The starting design is a 124-residue nanobody that the calculation cannot place with confidence on its target, a helix-turn-helix type 11 domain-containing protein from Bacteroidota.

Target sequence: MQRDIIDRLSRLDHLIRIKGTGTPAQLAERLNLSERSIYDYISFMKGLGCPIKFDSYRESYFYEEDGFFVIAFFSKSKLKPLFENYSRGLND

Starting nanobody: EVQLVESGGGLVKPGGSLRLSCAASGFTFSKYNMAWFRQAPGKEREFVSAIRRDGGTKYADSVKGRFTISRDNAKNSLYLQMNSLRAEDTAVYYCAAGGPGSALPESHLAWDYWGQGTLVTVSS

The predicted pose of the binder on its target:
């Protein structure tokens, strides 16, 4: 059950990134979900900060800004140096 | 660049009426579902009404029978006729646009493009 949700989010992230989702109806059919569920997943991703919009020319959802959607554990020790270097770069 | 610009807000007494408009540009208006949301101070945005690109409508229970949503694809405009206004209708009203699905979701996170809002105050 919970692996299905993570798999669906990973598939959604991929399809949104390559601008290959189709319309909400087409996406629902591809993922074997209801359109209601598609809106729920998209809303969930937006609530996590994903800048998702729909483009009627491409007939796809897309990310309005470049970024990464990742479900993983990261240790503080591995992330601290990366975040501090980025912050110094902005301040320099 | 997608732009949604609301107008028609103002001060009105209980029992009165207002008509809100939303002018859309930067996308093919007829290919999107449209909605009105509202937000009272200190509260989350709440669904008011939506209209599919084919004209099908949906209303929040709190506004059924009092509000009428409509669209004019030739003018790239969305409308909300608000009758029998009550103090609890006081809010900033937002125009929203989303993809062309057959469902009209009530969650504001399901809608992609937003206007800046127009203030409606219902007060004696």
């Amino acid at each position: 059950m919970q692996r299905d949700i993570i798999d669906r989010l990973s598939r959604l992230d991929h399809l949104i990134r390559i601008k290959g989702t189709g319309t909400p109806a087409q996406l629902a059919e591809r993922l074997n979900l209801s359109e209601r569920s598609i809106y729920d997943y998209i809303s969930f991703m937006k609530g996590l900060g994903c800048p998702i919009k729909f483009d009627s020319y491409r007939e796809s959802y897309f990310y309005e800004e470049d970024g990464f959607f990742v479900i993983a554990f990261f240790s503080k020790s591995k992330l601290k140096p990366l975040f501090e270097n980025y912050s110094r770069g902005l301040n320099d | 660049e997608v732009q949604l610009v609301e107008s028609g807000g103002g001060l009105v007494k209980p029992g009165g009426s207002l008509r809100l408009s939303c002018a859309a540009s930067g996308f093919t208006f007829s290919k999107y579902n449209m909605a009105w949301f509202r937000q009272a101070p200190g509260k989350e945005r709440e669904f008011v009404s939506a209209i599919r690109r084919d004209g099908g409508t949906k209303y929040a229970d709190s506004v059924k029978g009092r509000f009428t949503i409509s669209r004019d694809n030739a003018k790239n405009s969305l409308y909300l006729q608000m009758n029998s206004l009550r103090a609890e209708d006081t809010a900033v009203y937002y125009c929203a646009a989303g993809g062309p699905g057959s469902a009209l979701p009530e969650s504001h996170l399901a809608w992609d493009y937003w206007g800046q809002g127009t203030l409606v105050t219902v007060s004696s």

All structures and outcomes here come from computation, and none from measurement. Each mutant is compared with the incumbent, the best design so far. Substitutions are always in the binder, and residues are numbered sequentially along each chain, without an antibody numbering scheme.

Y32I, in CDR1, is disfavored relative to the starting design. It exchanges an aromatic ring and its hydroxyl for a branched aliphatic side chain. Neither version has a reliable placement, so contacts cannot explain the difference, and tyrosine stays.

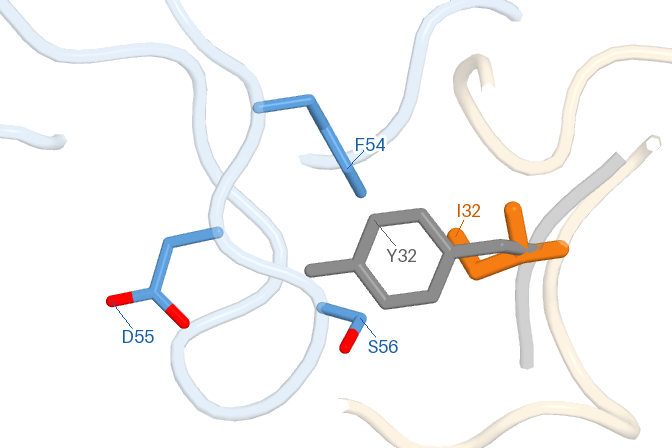
Y32I near target F54, D55 and S56, with the old side chain in gray, the new one in orange and target residues in blue. Here and below, any dashes link polar atoms that lie close in one sampled model; the text counts only contacts that most of the models share.

L109G, in CDR3, is favored and becomes the incumbent. The nanobody now takes a defined pose, in which the backbone of G109 hydrogen-bonds to S43 and K46 on a target helix. Removing the leucine side chain may let the loop approach that helix, or bend in a way that other residues find difficult.

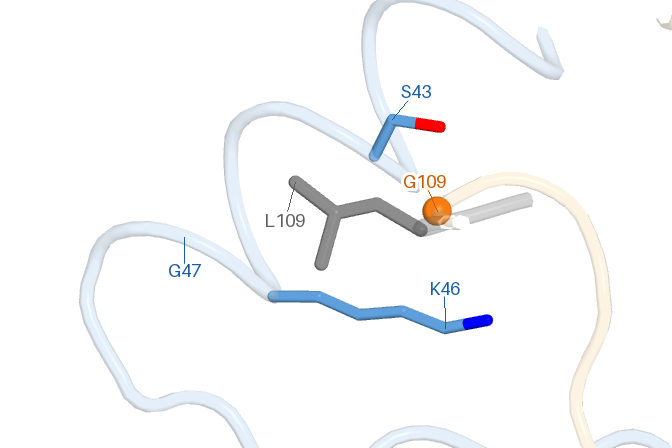
L109G beside target S43, K46 and G47.

The calculation strongly disfavors G99K+G109N. In the incumbent, G99 of CDR3 grazes target P24, Y39 and F54, while G109 bonds to the helix. With side chains added at both sites, the pose becomes uncertain. Crowding or lost flexibility at either could be responsible, and both glycines are kept.

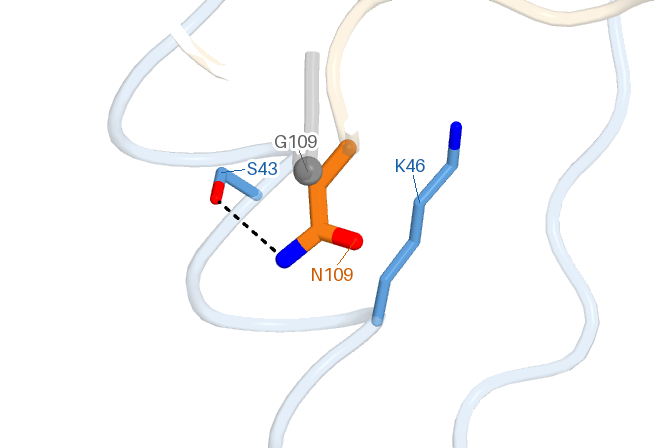
G109N with target S43 and K46.

Y32F+S107D is disfavored. Binder Y32 rests against target F54 and S56, hydrogen-bonding to both backbones and to the serine side chain. Phenylalanine keeps the packing but has no hydroxyl for those bonds. In CDR3, S107 only brushes target S43; aspartate gains a hydrogen bond there but brings its negative charge near target D40. Binder D112 also loses its bond to the target F54 backbone. Either substitution could carry the cost.

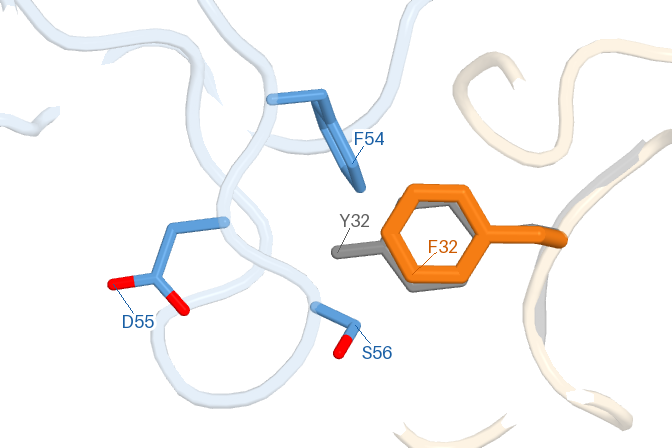
Y32F alongside target F54, D55 and S56.

G101K+A110P, both in CDR3, is heavily disfavored. The incumbent's G101 backbone bonds to target Y39, while A110 lies against that ring and bonds through its backbone to target S43. The mutant cannot be placed reliably. Lysine adds bulk and charge, and proline restricts the backbone and removes its amide hydrogen, but their effects are not separated here.

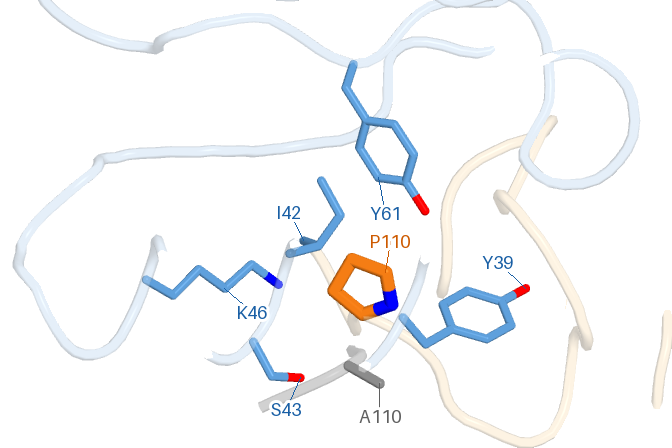
A110P laid onto the incumbent's pose, among target Y39, I42, S43, K46 and Y61.

P105R+D112E is disfavored by a wide margin. Before the change, P105 of CDR3 leans on target Y39. Further along the loop, D112 forms a salt bridge with target K46 and engages a target strand, through packing and a backbone hydrogen bond at K53 and a bond to the backbone of F54. The mutant has no dependable pose in which to trace these contacts.

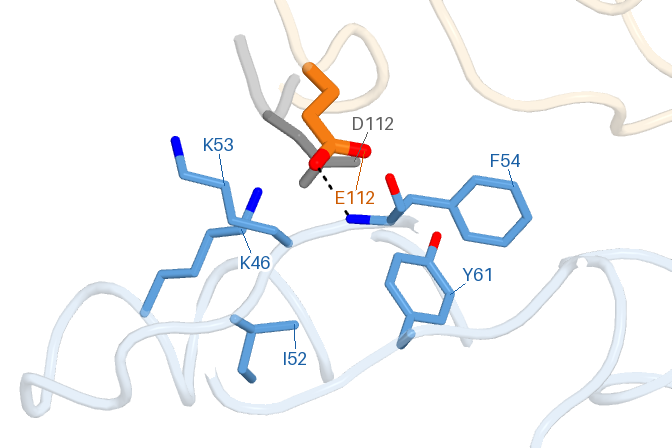
D112E amid target K46, I52, K53, F54 and Y61.

The calculation sharply disfavors A110Y. Alanine fits a single methyl group against target Y39 while its backbone reaches target S43. With tyrosine, the defined pose is lost, which suggests that a large ring cannot fit while the loop lies this close to the helix.

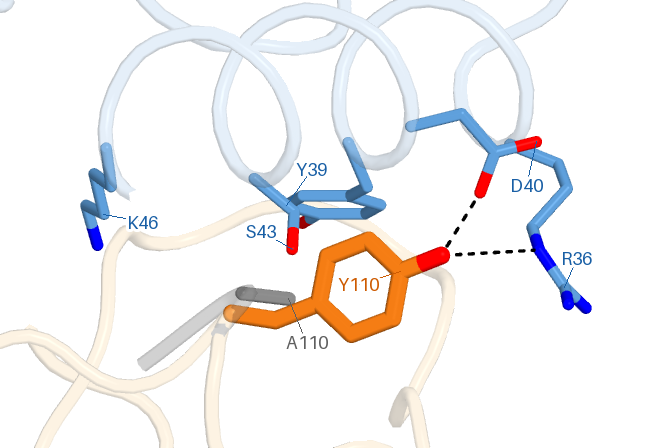
A110Y with target R36, Y39, D40, S43 and K46.

K31P+S102T is favored, and both substitutions join L109G in the incumbent. Proline in CDR1 rests on target S56 as lysine did, and threonine in CDR3 repeats serine's backbone and side-chain hydrogen bonds to target E35. These unchanged contacts do not explain the gain. Both new residues limit backbone freedom and might steady their loops, though neither can be credited alone.

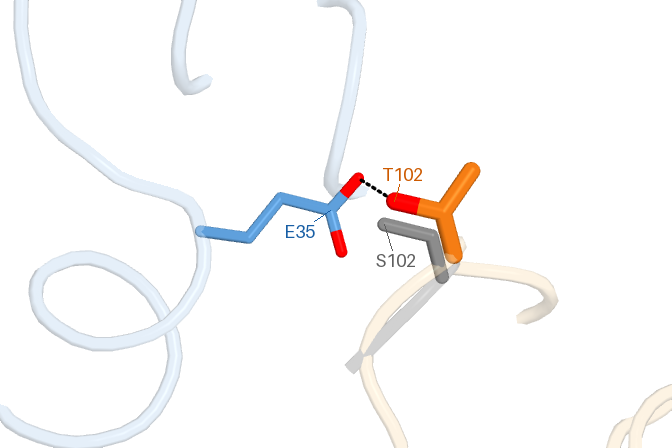
S102T next to target E35.

Y32A is strongly disfavored. Alanine removes both the ring that lies against target F54 and S56 and the hydroxyl that bonds to them. The nanobody no longer has a clear placement, consistent with Y32 serving as an anchor for CDR1.

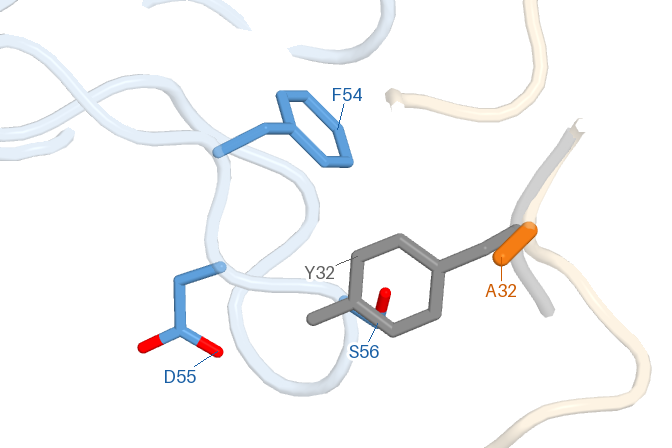
Y32A near target F54, D55 and S56.

P31H+D112I is heavily disfavored by the calculation. Histidine replaces the proline touching target S56, and isoleucine removes the carboxylate that pairs with target K46 and bonds to the target F54 backbone. No trustworthy pose remains. The lost charge is a plausible cause, but the CDR1 substitution may contribute.

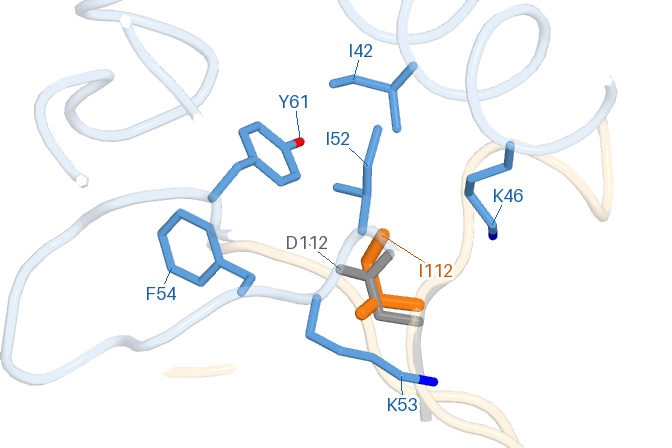
D112I among target I42, K46, I52, K53, F54 and Y61.

The calculation disfavors G109T. Threonine retains the backbone bonds to target S43 and K46 and adds a side-chain bond to S43. However, binder A110 loses its backbone bond to that serine, and binder W111 loses its own to the lysine. The side chain seems to shift the neighboring backbone, so a new bond has to be weighed against losses nearby.

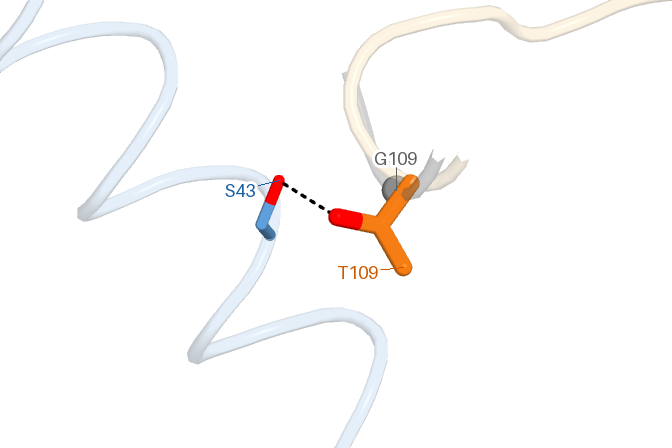
G109T beside target S43.

G101L is disfavored by a large margin. In this incumbent, G101 makes only glancing contact with target P24, E35 and Y39, and leucine leaves the pose unresolved. Light contact need not mean room to grow: glycine may be there to allow the loop's shape.

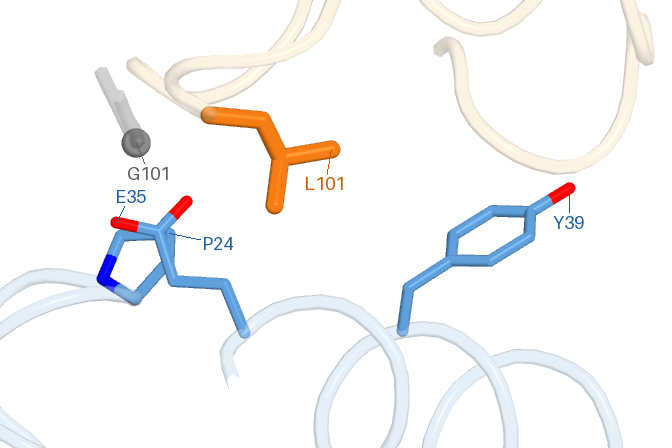
G101L with target P24, E35 and Y39.

Y32L is disfavored. Leucine still sits against target F54 and S56, but it cannot reproduce tyrosine's hydrogen bonds to their backbones or to the serine hydroxyl. Hydrophobic contact appears to supply only part of what this partly polar patch needs.

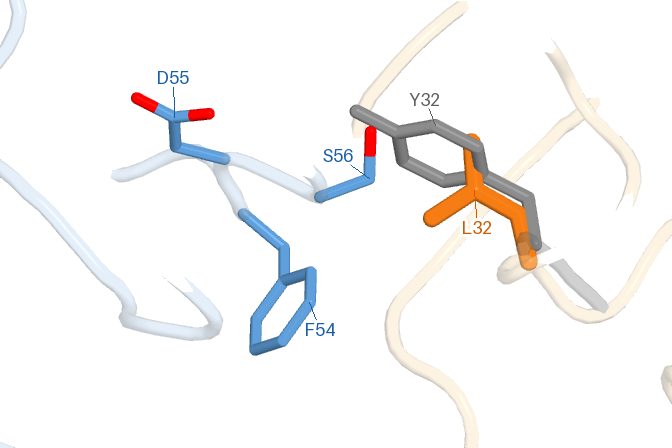
Y32L alongside target F54, D55 and S56.

D112E alone comes out about even, so the incumbent keeps aspartate. The longer glutamate preserves the salt bridge to target K46 and the backbone bond to target K53. It gives up the bond to the target F54 backbone but adds packing against K46 and F54, while binder A103 gains contact with target E35. This tolerance suggests that P105R, alone or in combination, drove the result for P105R+D112E.

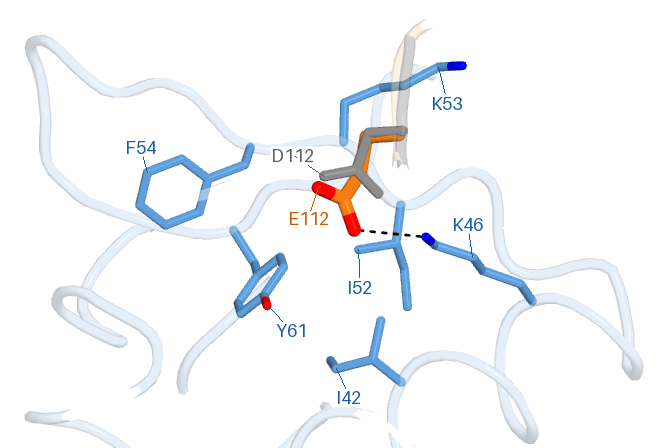
D112E with target I42, K46, I52, K53, F54 and Y61.

A110Q is sharply disfavored. Glutamine stays against target Y39 and adds a hydrogen bond to target D40, and binder Y113 gains contact with target F54. Yet the backbones at binder positions 109 and 110 both lose their bonds to target S43. As with tyrosine at this position, extra bulk probably disturbs the loop's close fit to the helix.

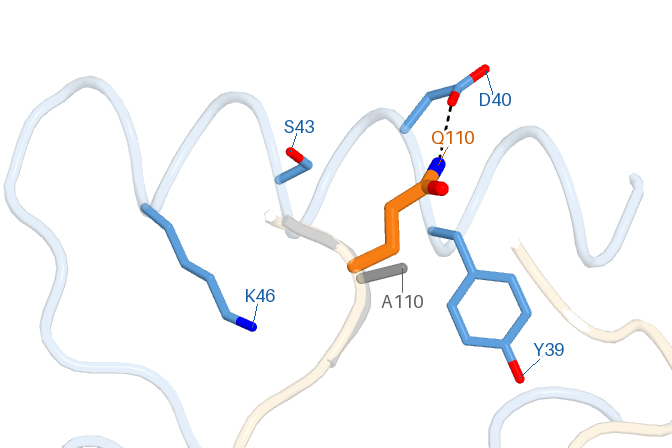
A110Q near target Y39, D40, S43 and K46.

The calculation strongly disfavors G101W. Where glycine hardly meets the surface, tryptophan presses against target P24, I38 and Y39 and hydrogen-bonds to target Y61. Elsewhere, binder Y32 loses its bond to the target F54 backbone, and binder A103 and G109 lose backbone bonds to target E35 and S43, respectively. Accommodating the ring appears to displace both loops.

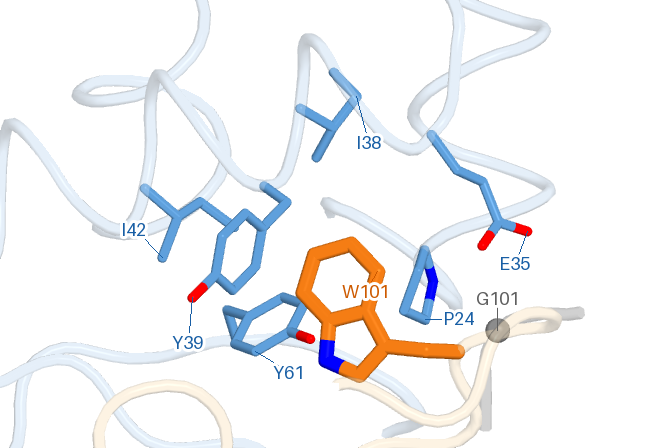
G101W among target P24, E35, I38, Y39, I42 and Y61.

A103E, in CDR3, is favored and enters the incumbent. Glutamate keeps alanine's backbone bond to target E35 and adds packing against that residue. It also brings two negative charges close together, which would normally be a cost. The added contact may outweigh the repulsion, but the contacts explain this result only in part.

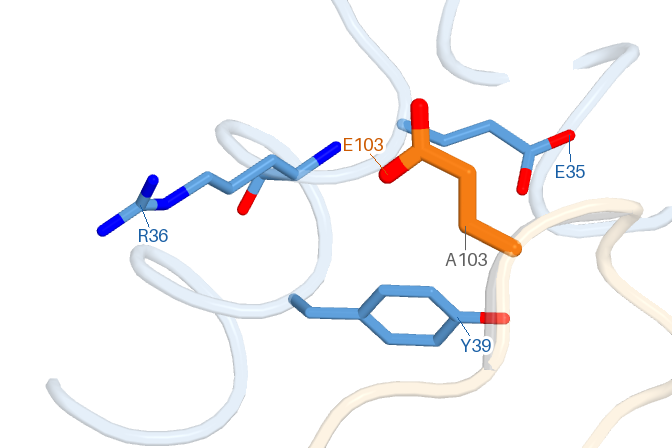
A103E beside target E35, R36 and Y39.

W111Q, in CDR3, is heavily disfavored. W111 bonds to target K46 through its backbone, which glutamine could do in principle, yet the mutant has no convincing pose. That contact does not account for the result; the indole ring may instead support the fold of the loop.

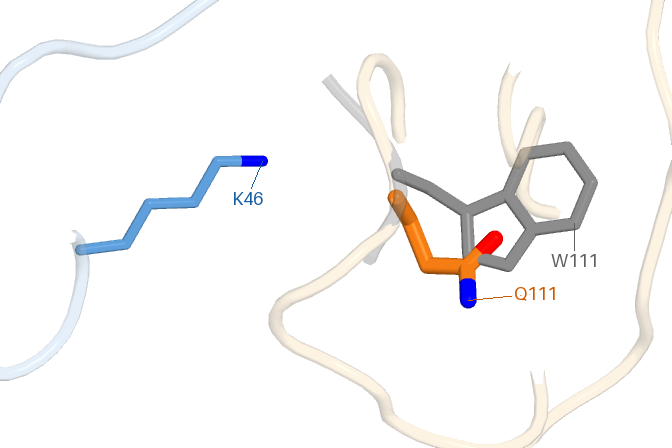
W111Q next to target K46.

The best design overall is K31P+S102T+A103E+L109G. The calculation favors it strongly over the start, and its predicted interface is moderately confident.

Final nanobody: EVQLVESGGGLVKPGGSLRLSCAASGFTFSPYNMAWFRQAPGKEREFVSAIRRDGGTKYADSVKGRFTISRDNAKNSLYLQMNSLRAEDTAVYYCAAGGPGTELPESHGAWDYWGQGTLVTVSS

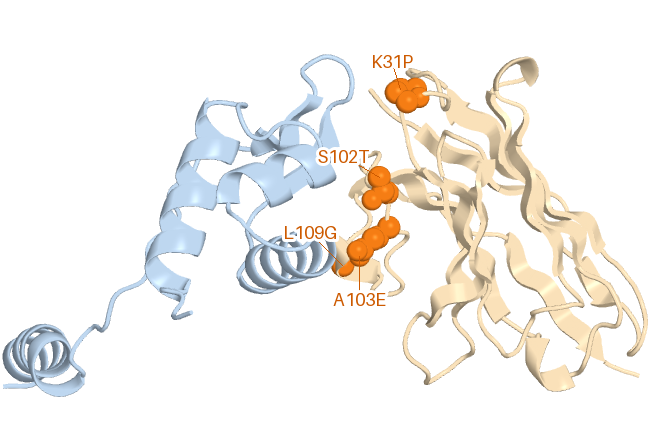
The whole final complex, with the target in pale blue, the binder in pale orange and side chains that differ from the start as orange spheres.

Against this target, the predictions favor a CDR3 whose backbone at positions 109 to 111 lies close enough to hydrogen-bond to target S43 and K46. That means glycine at 109, a small alanine at 110 and tryptophan at 111, with glycine also retained at 101. They favor an acidic side chain at 112, either aspartate or glutamate, to pair with target K46. In the final model, binder T102 and E103 engage target E35, binder P105 rests on target Y39, and binder P100 meets target T23 and F54. Binder Y113 lies against target K53 and F54 and bonds to the latter's backbone.

In CDR1, the predictions favor tyrosine at 32, next to P31, with its ring against target F54 and S56 and its hydroxyl bonded to that serine. The substitutions to avoid are those that remove this tyrosine or W111, or add bulk at binder positions 101, 109 or 110, even when the larger side chain makes new contacts of its own.